Substitutions in a minibinder against ribonuclease P protein

The surface this binder covers on the ribonuclease P protein component of Rheinheimera takes in the edge and one face of a beta sheet, a neighbouring helix and nearby loops. Hydrophobic side chains lie there among many lysines and arginines. The binder, 88 residues long, meets this surface mainly with its first helix and first strand.

Target sequence: MFQNPFRVSSPLFTILVKANQLPHPRLGLTIAKKRVKLAVHRNRIKRCVRDNFRLHQHELPGVDLVLMVKGDISNTANDELHRQLEKLWRKIARQYTAQQSA

Starting binder: ESFLDRLSDEEMAEFLRVIIRGMRRLAERDGGGPFVIMINIDPDDADSSVDFDVEPGGRRFAEYARRNPSPADLPRVVEELFDRALDQ

Modelled complex:
Amino acid sequence: MFQNPFRVSSPLFTILVKANQLPHPRLGLTIAKKRVKLAVHRNRIKRCVRDNFRLHQHELPGVDLVLMVKGDISNTANDELHRQLEKLWRKIARQYTAQQSA
Amino acid sequence: ESFLDRLSDEEMAEFLRVIIRGMRRLAERDGGGPFVIMINIDPDDADSSVDFDVEPGGRRFAEYARRNPSPADLPRVVEELFDRALDQ
């Protein structure tokens, strides 16, 4: 019935993944104040993640995602954030398919 | 290495369950999905606190004042934060 949750990681993010039995994904985002101190930077990162998720959501299966920022990425450029996220979406899709086949 | 990398499978499943439940409760009230919930957690600091913002709906949770939550306590902490947000 329920799939086992799993995680995927990059240098900037870790994402926890759990199947949700819906026709679309959902996203939760965590950013520690200790790691990204200024609210303006946290809001930029949030917008970047939200926008990238919305653009690529059709590439994802029905999963609930919790994304965690791993360090101080206050000055990481948006292009690098997008690149890391897009790699992670592909990893999620591949691992989800592998789990379904097992 | 993040605190998520240290969670057991059982701790991760319970953490996800509570977040997923909270997201569904907020979607029922505020409509729509997909959406993003921002959760501000720093369990590696003895004086850290937990708070999070919710989108869509634009709701910001009050910061949770309990310091140094353990991984086992995080599901309860997160559920309480969703309860506070829904009461606003």
């Amino acid at each position: 019935m329920f799939q086992n949750p799993f995680r995927v990681s990059s240098p900037l993010f870790t994402i926890l993944v759990k199947a949700n039995q819906l026709p679309h994904p959902r996203l939760g985002l965590t950013i520690a104040k200790k790691r990204v101190k200024l609210a303006v930077h946290r809001n930029r990162i949030k917008r970047c993640v939200r926008d990238n998720f919305r653009l690529h959501q059709h590439e994802l299966p029905g999963v609930d995602l919790v994304l965690m920022v791993k360090g101080d990425i206050s000055n990481t450029a948006n292009d690098e954030l997008h690149r890391q996220l897009e790699k992670l979406w592909r990893k999620i899709a591949r691992q989800y398919t592998a789990q379904q086949s097992a | 290495e993040s605190f998520l990398d240290r969670l057991s499978d059982e701790e991760m499943a319970e953490f996800l369950r509570v977040i997923i439940r909270g997201m569904r409760r907020l979607a029922e009230r505020d409509g729509g999905g997909p959406f993003v919930i921002m959760i501000n957690i720093d369990p590696d600091d003895a004086d850290s606190s937990v708070d999070f913002d919710v989108e869509p709906g634009g709701r910001r949770f009050a910061e949770y004042a309990r310091r140094n939550p353990s991984p086992a306590d995080l599901p309860r902490v997160v559920e309480e934060l969703f309860d506070r947000a829904l009461d606003q």

All structures and outcomes here come from computation, and no affinity has been measured. Each candidate adds substitutions to the parent, the best design so far, and is compared with it. Substitutions are always in the binder, and target residues are identified as such.

The first candidate is p.Ala27Asp/p.Phe35Arg/p.Val36Met, and there is reason to expect binding neither stronger nor weaker than before. Asp27, in the first helix, gains a salt bridge to target Arg26, but Arg35, in the first strand, loses the backbone hydrogen bonding that Phe35 has with target Leu27. Met36 meets the same residues as valine: target Leu27, Leu29 and Arg50. Gain and loss may cancel, and the starting design remains the parent.

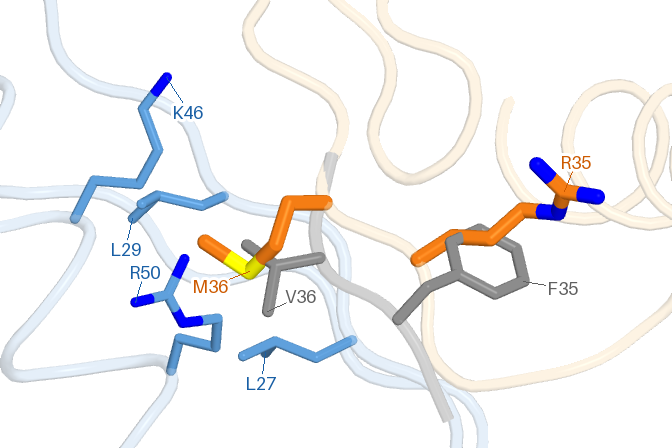
Close-up of p.Val36Met and p.Phe35Arg with target Leu27, Leu29, Lys46 and Arg50, showing old side chains in gray, new ones in orange and target residues in blue. The close-ups each come from a single predicted structure, whose polar contacts are dashed; the discussion ignores those that don't recur across predictions.

Given p.Ala27Asp/p.Phe35Arg/p.Asn40Glu, predicted binding rises. Asp27 again pairs with target Arg26, and this time Arg35 keeps the backbone bond to target Leu27. Further along the strand, Asn40 merely rests against target Lys33, whereas Glu40 adds salt bridges to Arg42 and Lys46 on the target helix. An acid facing this basic patch is a plausible source of the gain, though it is not tested alone. This candidate becomes the parent.

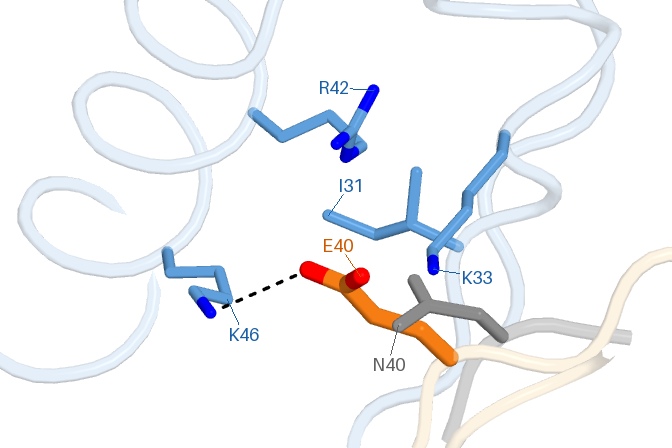
Close-up of p.Asn40Glu with target Ile31, Lys33, Arg42 and Lys46.

The mutant p.Glu40Asp/p.Ile41Met/p.Glu55Asp is predicted to be affinity-reducing. The model cannot place it reliably, so its contacts are unknown. In the parent, Ile41 bonds to the backbone of target Ile31, and Glu55, in the second strand, pairs with target Arg50 and Arg54. Aspartate is one methylene shorter than glutamate, so both acids may fall short of their partners. The parent stays.

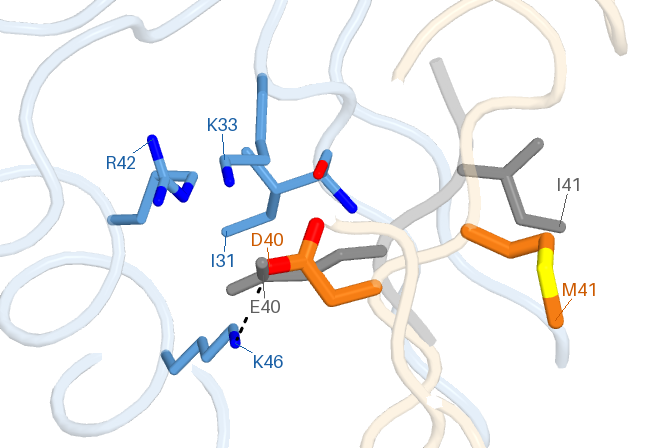
Close-up of p.Glu40Asp and p.Ile41Met with target Ile31, Lys33, Arg42 and Lys46.

Next, p.Phe3Val/p.Met23Asp/p.Ile39Trp leaves the modelled hold on the target far looser, with no dependable arrangement of the complex. In the parent, Phe3 lies against target Met68, Met23 against target Arg26 and Asp64, and Ile39 against target Thr30 within the strand pairing. Asp23 could repel target Asp64, and a bulky tryptophan could disturb the paired strands. The candidate is set aside.

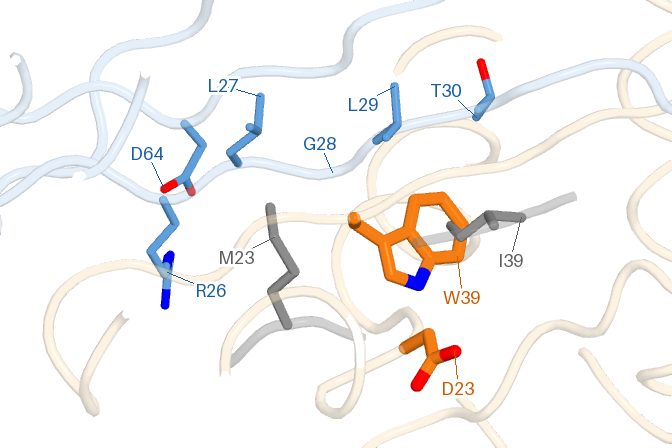
Close-up of p.Ile39Trp and p.Met23Asp, overlaid on the parent's pose, with target Arg26, Leu29, Thr30 and Asp64.

There is reason to expect that p.Phe3Ile/p.Val36Met makes binding much stronger. Ile3 gives up the contact with target Met68, and the binder settles differently: its Leu16 now reaches Met68, while Leu4 and Asp5 engage target Arg35, the latter through a salt bridge. Met36 keeps valine's contacts with target Leu27, Arg50 and Phe53 and extends to Arg54. Since Met36 also appears in the neutral first candidate, the gain may depend on the repositioning. Both substitutions carry forward.

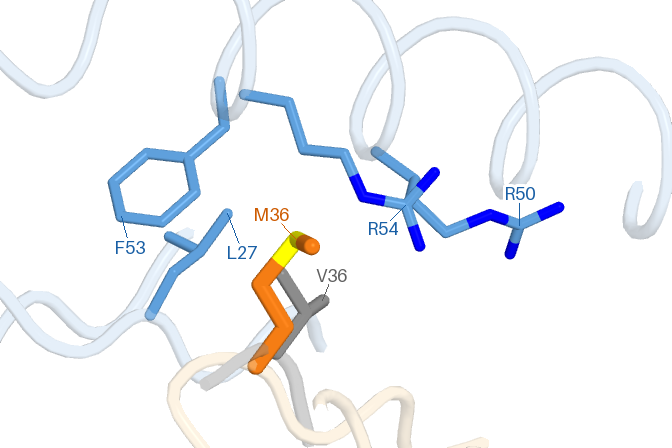
Close-up of p.Val36Met with target Leu27, Arg50, Phe53 and Arg54.

With p.Ile20Asp/p.Asp53Gln, computed binding drops sharply. Ile20, in the first helix, covers target Lys18, Asp64 and Val66. Asp20 finds a salt bridge to target Arg26, but sacrifices that packing and sits near the like charge of target Asp64. Gln53 loses a salt bridge to target Lys46, and the binder moves, parting Asp5 from target Arg35. Even on a basic target, an added acid has to suit its neighbours. The parent is kept.

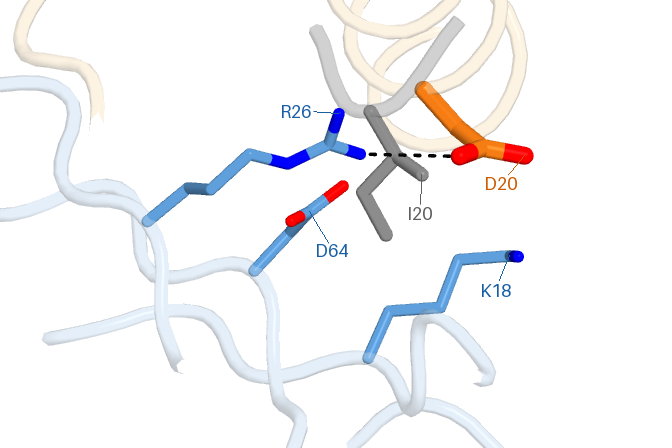
Close-up of p.Ile20Asp with target Lys18, Arg26 and Asp64, the parent overlaid on the new pose.

The prediction classes p.Pro34Met/p.Met38Val/p.Pro43Ala as affinity-enhancing. Met34 and Ala43, in the loops flanking the first strand, only graze the target. Val38 keeps methionine's contacts with target Leu29 and Lys46 but lets go of Arg50, while Met36 moves from target Phe53 and Arg54 to Leu29. Valine favors strand geometry, which may help, although the contacts offer no clear explanation. This is the new parent.

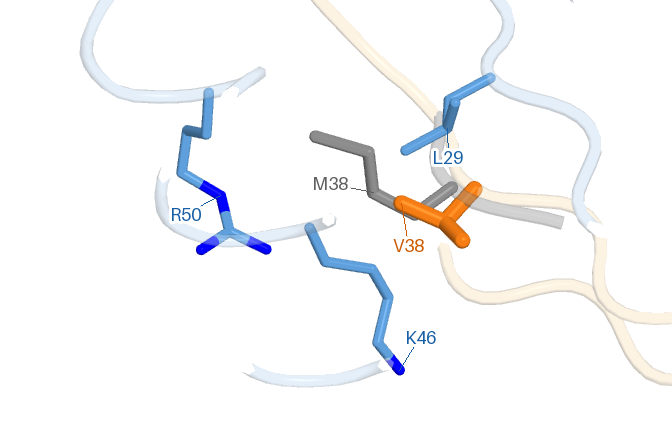
Close-up of p.Met38Val with target Leu29, Lys46 and Arg50.

The candidate p.Leu16Trp/p.Ile20Asn/p.Glu40Asp has a far looser predicted hold than its parent. Binder Leu16 sits on target Leu16, Val66 and Met68, and tryptophan spreads more widely, from target Pro5 to Lys18 and Asp64. However, Asn20 hardly reaches the sheet, Asp40 loses the salt bridges to target Arg42 and Lys46, and Asp5 exchanges target Arg35 for Arg7. The larger side chain evidently does not offset these changes, and nothing is retained.

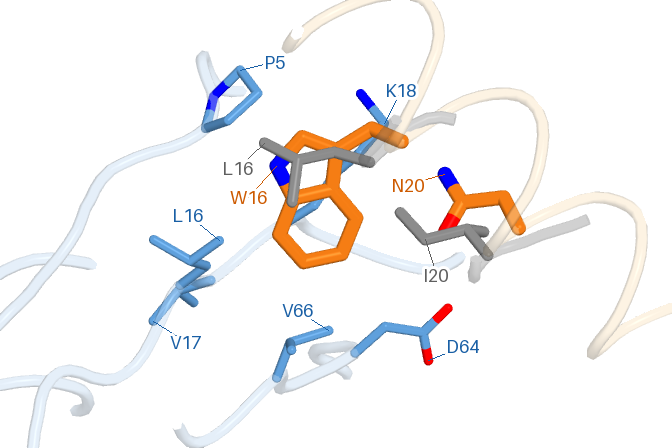
Close-up of p.Leu16Trp and p.Ile20Asn with target Pro5, Leu16, Lys18, Asp64 and Val66, the parent overlaid on the new pose.

We can expect p.Ser2Gly/p.Arg35Gln/p.Asp53Glu to make binding stronger. Gly2 loses serine's contact with target Arg35, and Glu53 lacks the salt bridge that Asp53 now makes to target Arg50. Gln35 keeps the backbone bond to target Leu27 but drops hydrogen bonds to target His24 and Gln57. Elsewhere, Leu4, Ile20 and Arg24 gain contact with target Ala32, Leu16 and Lys18, respectively. That packing, or less positive charge near a basic target, may explain what the local losses cannot. The candidate becomes the parent.

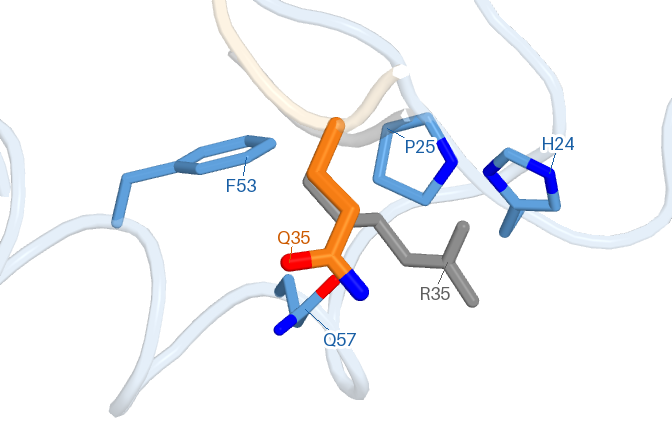
Close-up of p.Arg35Gln with target His24, Pro25, Phe53 and Gln57.

Given p.Leu16Ile/p.Gln35Arg, modelled binding drops. Ile16 trades target Arg7 for Val66 and Met68 while staying on target Leu16. Binder Arg35 restores the hydrogen bonds to target His24 and Gln57, yet Ile20 leaves target Leu16 and Arg24 leaves target Lys18. This fits a preference for glutamine at position 35, though isoleucine, a poorer helix former than leucine, may share the cost. The parent stands.

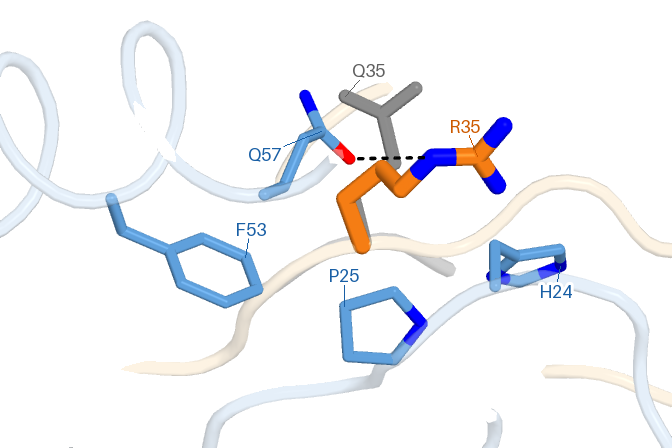
Close-up of p.Gln35Arg with target His24, Pro25, Phe53 and Gln57.

The mutant p.Leu4Val/p.Asp5Trp/p.Met36Trp is computed to be strongly affinity-reducing. In the N-terminal loop, the shorter Val4 no longer reaches target Ala32 and Arg35. Trp5 lies against target Arg35, Val69 and Lys70 but cannot form aspartate's salt bridge. Trp36 loses target Leu29, perhaps because a rigid ring fits less readily than flexible methionine. None of these is adopted.

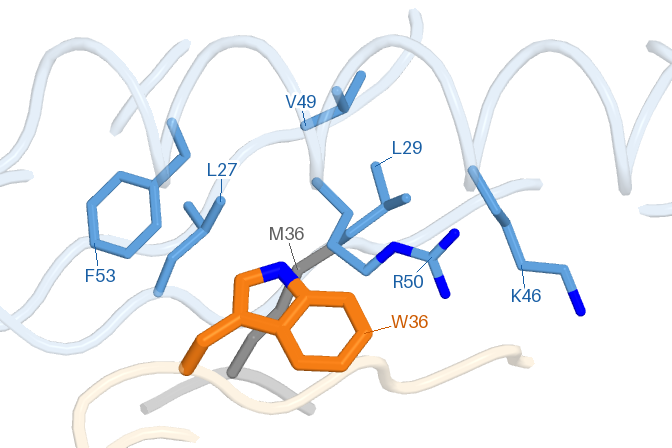
Close-up of p.Met36Trp with target Leu27, Leu29, Arg50 and Phe53.

With p.Asp5Asn/p.Ile37Ser/p.Val38Asp, the expected hold is much looser, and the binder's position becomes uncertain. Asn5 removes the charge that pairs with target Arg35. In the parent, Ile37 bonds to the backbone of target Leu27 and Leu29, and Val38 covers target Leu29. Serine and aspartate are poorer strand formers and less hydrophobic, so they may undermine the pairing. The parent is unchanged.

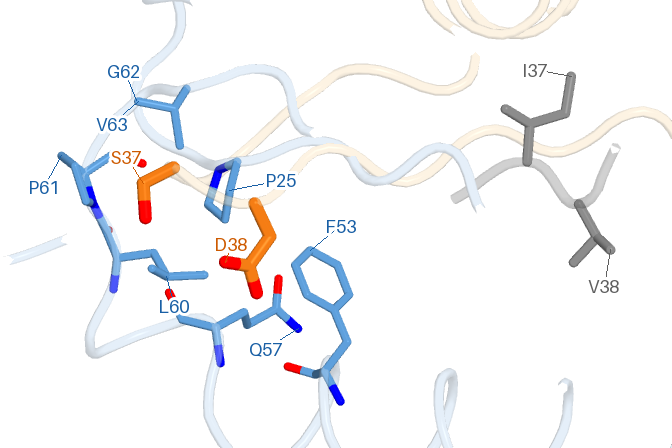
Close-up of p.Ile37Ser and p.Val38Asp, overlaid on the parent's pose, with target Pro25, Phe53, Gln57 and Leu60.

There is reason to expect that p.Gly2Leu/p.Val38Phe makes binding weaker. Leu2 adds contact with target Lys34 and Arg35, and Phe38 reaches target Arg50 as well as Leu29 and Lys46. Meanwhile, Met36 loses target Leu29. Met38 also reaches Arg50 in a design where Met36 is off Leu29, so a large residue here may crowd its neighbour. The parent keeps its place.

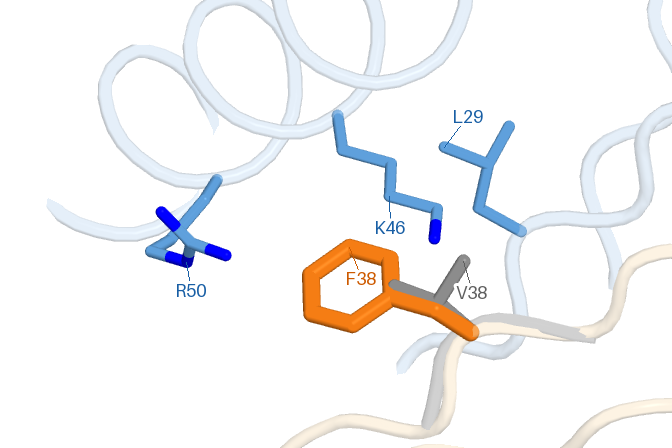
Close-up of p.Val38Phe with target Leu29, Lys46 and Arg50.

Predicted binding, given p.Leu4Ile/p.Arg24Glu/p.Met36Leu, drops steeply. Arg24, in the first helix, lies near the like charges of target Lys18 and Arg26, so reversing its charge might seem helpful. But it also forms a salt bridge with target Asp64 and a hydrogen bond to the backbone of target Ala19. Glu24 loses both and faces Asp64 with a negative charge. Ile4 only brushes leucine's partners, and Leu36 misses target Leu29. The candidate is dropped.

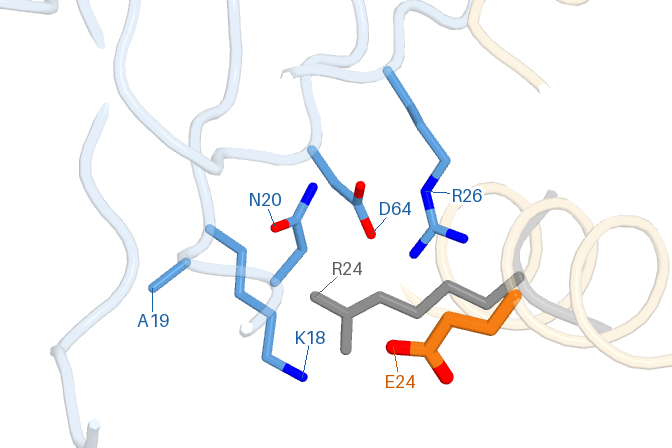
Close-up of p.Arg24Glu with target Lys18, Ala19, Arg26 and Asp64.

The model places p.Asp5Leu/p.Arg24Asn/p.Asp44Tyr in the strongly affinity-reducing class. Leu5 touches target Arg35 and Lys70 without a salt bridge. Asn24 hydrogen-bonds to target Arg26 but gives up target Ala19 and Asp64, so a neutral residue does not reproduce arginine's contacts either. Tyr44, in a loop, meets target Lys34 as aspartate does. The lost charge pairs are a likely cause, and the parent remains.

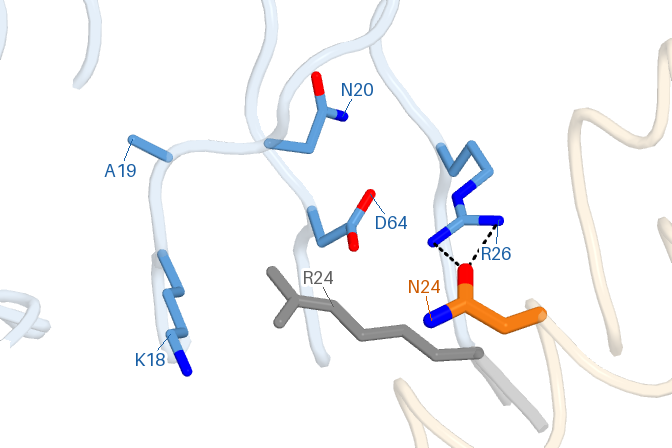
Close-up of p.Arg24Asn with target Lys18, Ala19, Arg26 and Asp64.

The pair p.Glu40Leu/p.Glu55Leu leaves the computed hold far looser. Leu40 lies against target Ile31 and Lys33, and Leu55 against target Arg50, but the salt bridges to target Arg42, Lys46 and Arg50 are gone. Hydrophobic contact appears to be a poor replacement for opposite charge along this helix. Both glutamates stay.

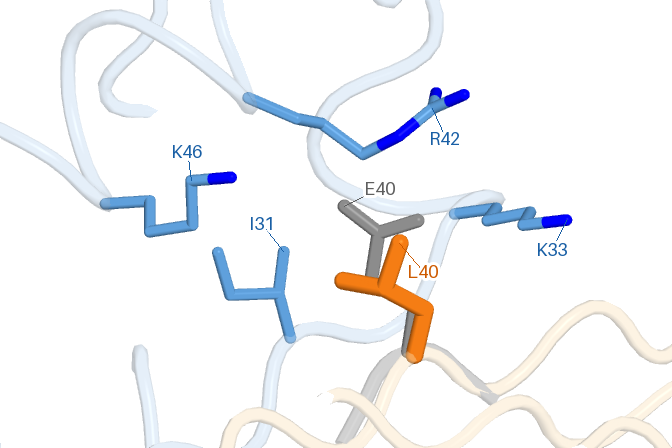
Close-up of p.Glu40Leu with target Ile31, Lys33, Arg42 and Lys46.

For p.Glu1Leu/p.Asp5Lys, there is reason to expect much weaker binding. Residue 1 scarcely meets the target in either form, whereas Lys5 replaces the salt bridge to target Arg35 with a glancing contact. Position 5 is therefore the likelier cause, although both changes make this end of the binder less negative beside a basic target loop. Neither carries forward.

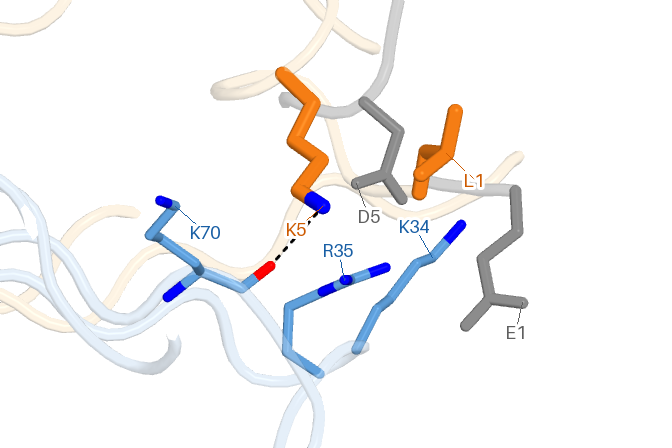
Close-up of p.Asp5Lys and p.Glu1Leu with target Lys34, Arg35 and Lys70.

Given p.Asp5Tyr/p.Leu16Met/p.Ile19Arg, expected binding falls a long way, and no trustworthy placement emerges. Tyr5 removes the acid facing target Arg35, and Met16 alters a residue that rests on target Arg7 and Leu16. Arg19 puts a charge where isoleucine covers target Val66, probably a poor match for that hydrophobic spot. The parent is retained.

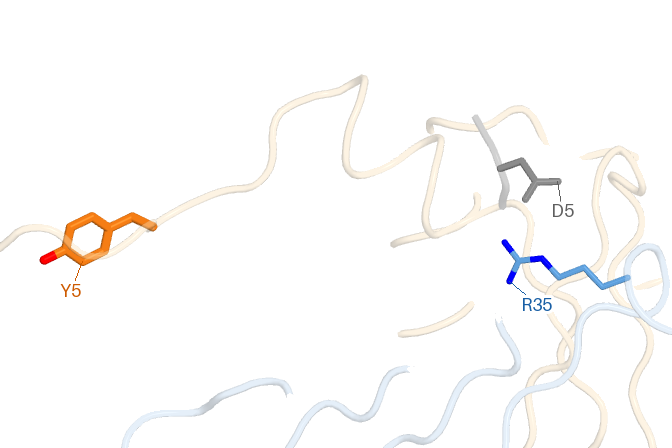
Close-up of p.Asp5Tyr, overlaid on the parent's pose, with target Arg35.

The mutant p.Arg17Lys/p.Asp51Gly/p.Glu55Ser is classed by prediction as strongly affinity-reducing. Arg17 has only a marginal contact with target Leu16 to lose. In the second strand, however, Gly51 and Ser55 abandon salt bridges to target Lys33 and Arg50, and glycine may also loosen the strand. These losses plausibly account for the result, and the parent stays.

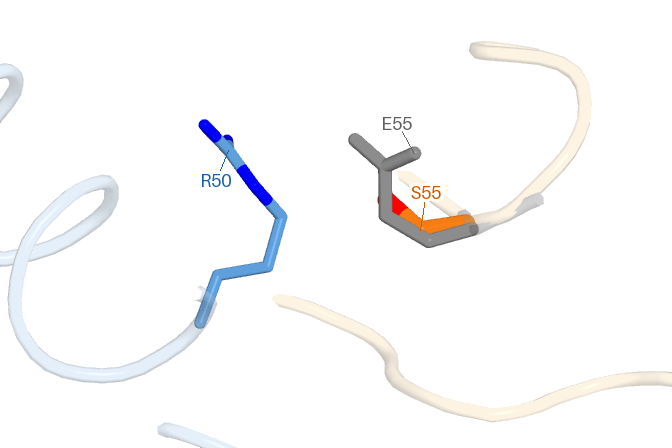
Close-up of p.Glu55Ser with target Arg50.

The best design overall is the parent formed by p.Ser2Gly/p.Arg35Gln/p.Asp53Glu. Relative to the start, it carries p.Ser2Gly/p.Phe3Ile/p.Ala27Asp/p.Pro34Met/p.Phe35Gln/p.Val36Met/p.Met38Val/p.Asn40Glu/p.Pro43Ala/p.Asp53Glu. It is predicted to bind far more strongly than the starting binder, and its interface is modelled with confidence.

Final binder: EGILDRLSDEEMAEFLRVIIRGMRRLDERDGGGMQMIVIEIDADDADSSVDFEVEPGGRRFAEYARRNPSPADLPRVVEELFDRALDQ

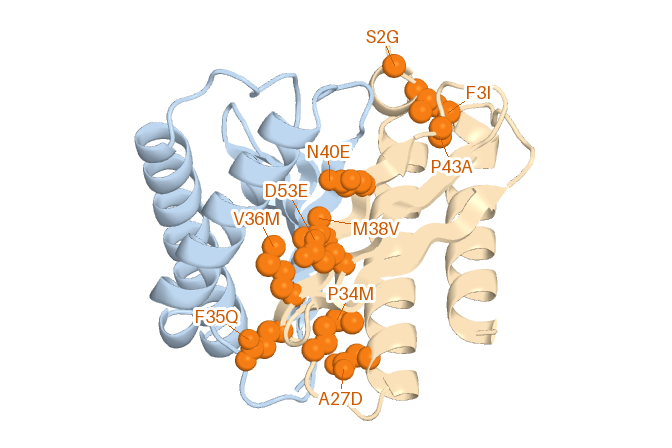
The whole final complex, with the target in pale blue, the binder in pale orange and side chains that differ from the start as orange spheres.

Every candidate changes several residues, so the preferences at single positions are inferences. The predictions favor a binder strand that extends the target's sheet, with Gln35, Ile37, Ile39 and Ile41 bonding to the backbone of target Leu27, Leu29, Ile31 and Lys33. Flexible Met36 and compact Val38 suit target Leu29. On the sheet face, they favor aliphatic Leu16, Ile19 and Ile20 over the patch around target Leu16 and Val66, with Leu4 nearby against target Ala32 and Arg35.

Around this core, the predictions favor acids that reach basic partners: Asp5 for target Arg35, Asp27 for target Arg26, Glu40 for target Arg42 and Lys46, Asp51 for target Lys33 and Glu55 for target Arg50. Target Asp64 is the exception, and is best met by Arg24. The changes they disfavor are removing the charge at position 5, shortening or neutralizing the glutamates at 40 and 55, placing acids near target Asp64, putting polar residues at 19, 20, 37 or 38, and adding bulky aromatics at 16, 36, 38 or 39.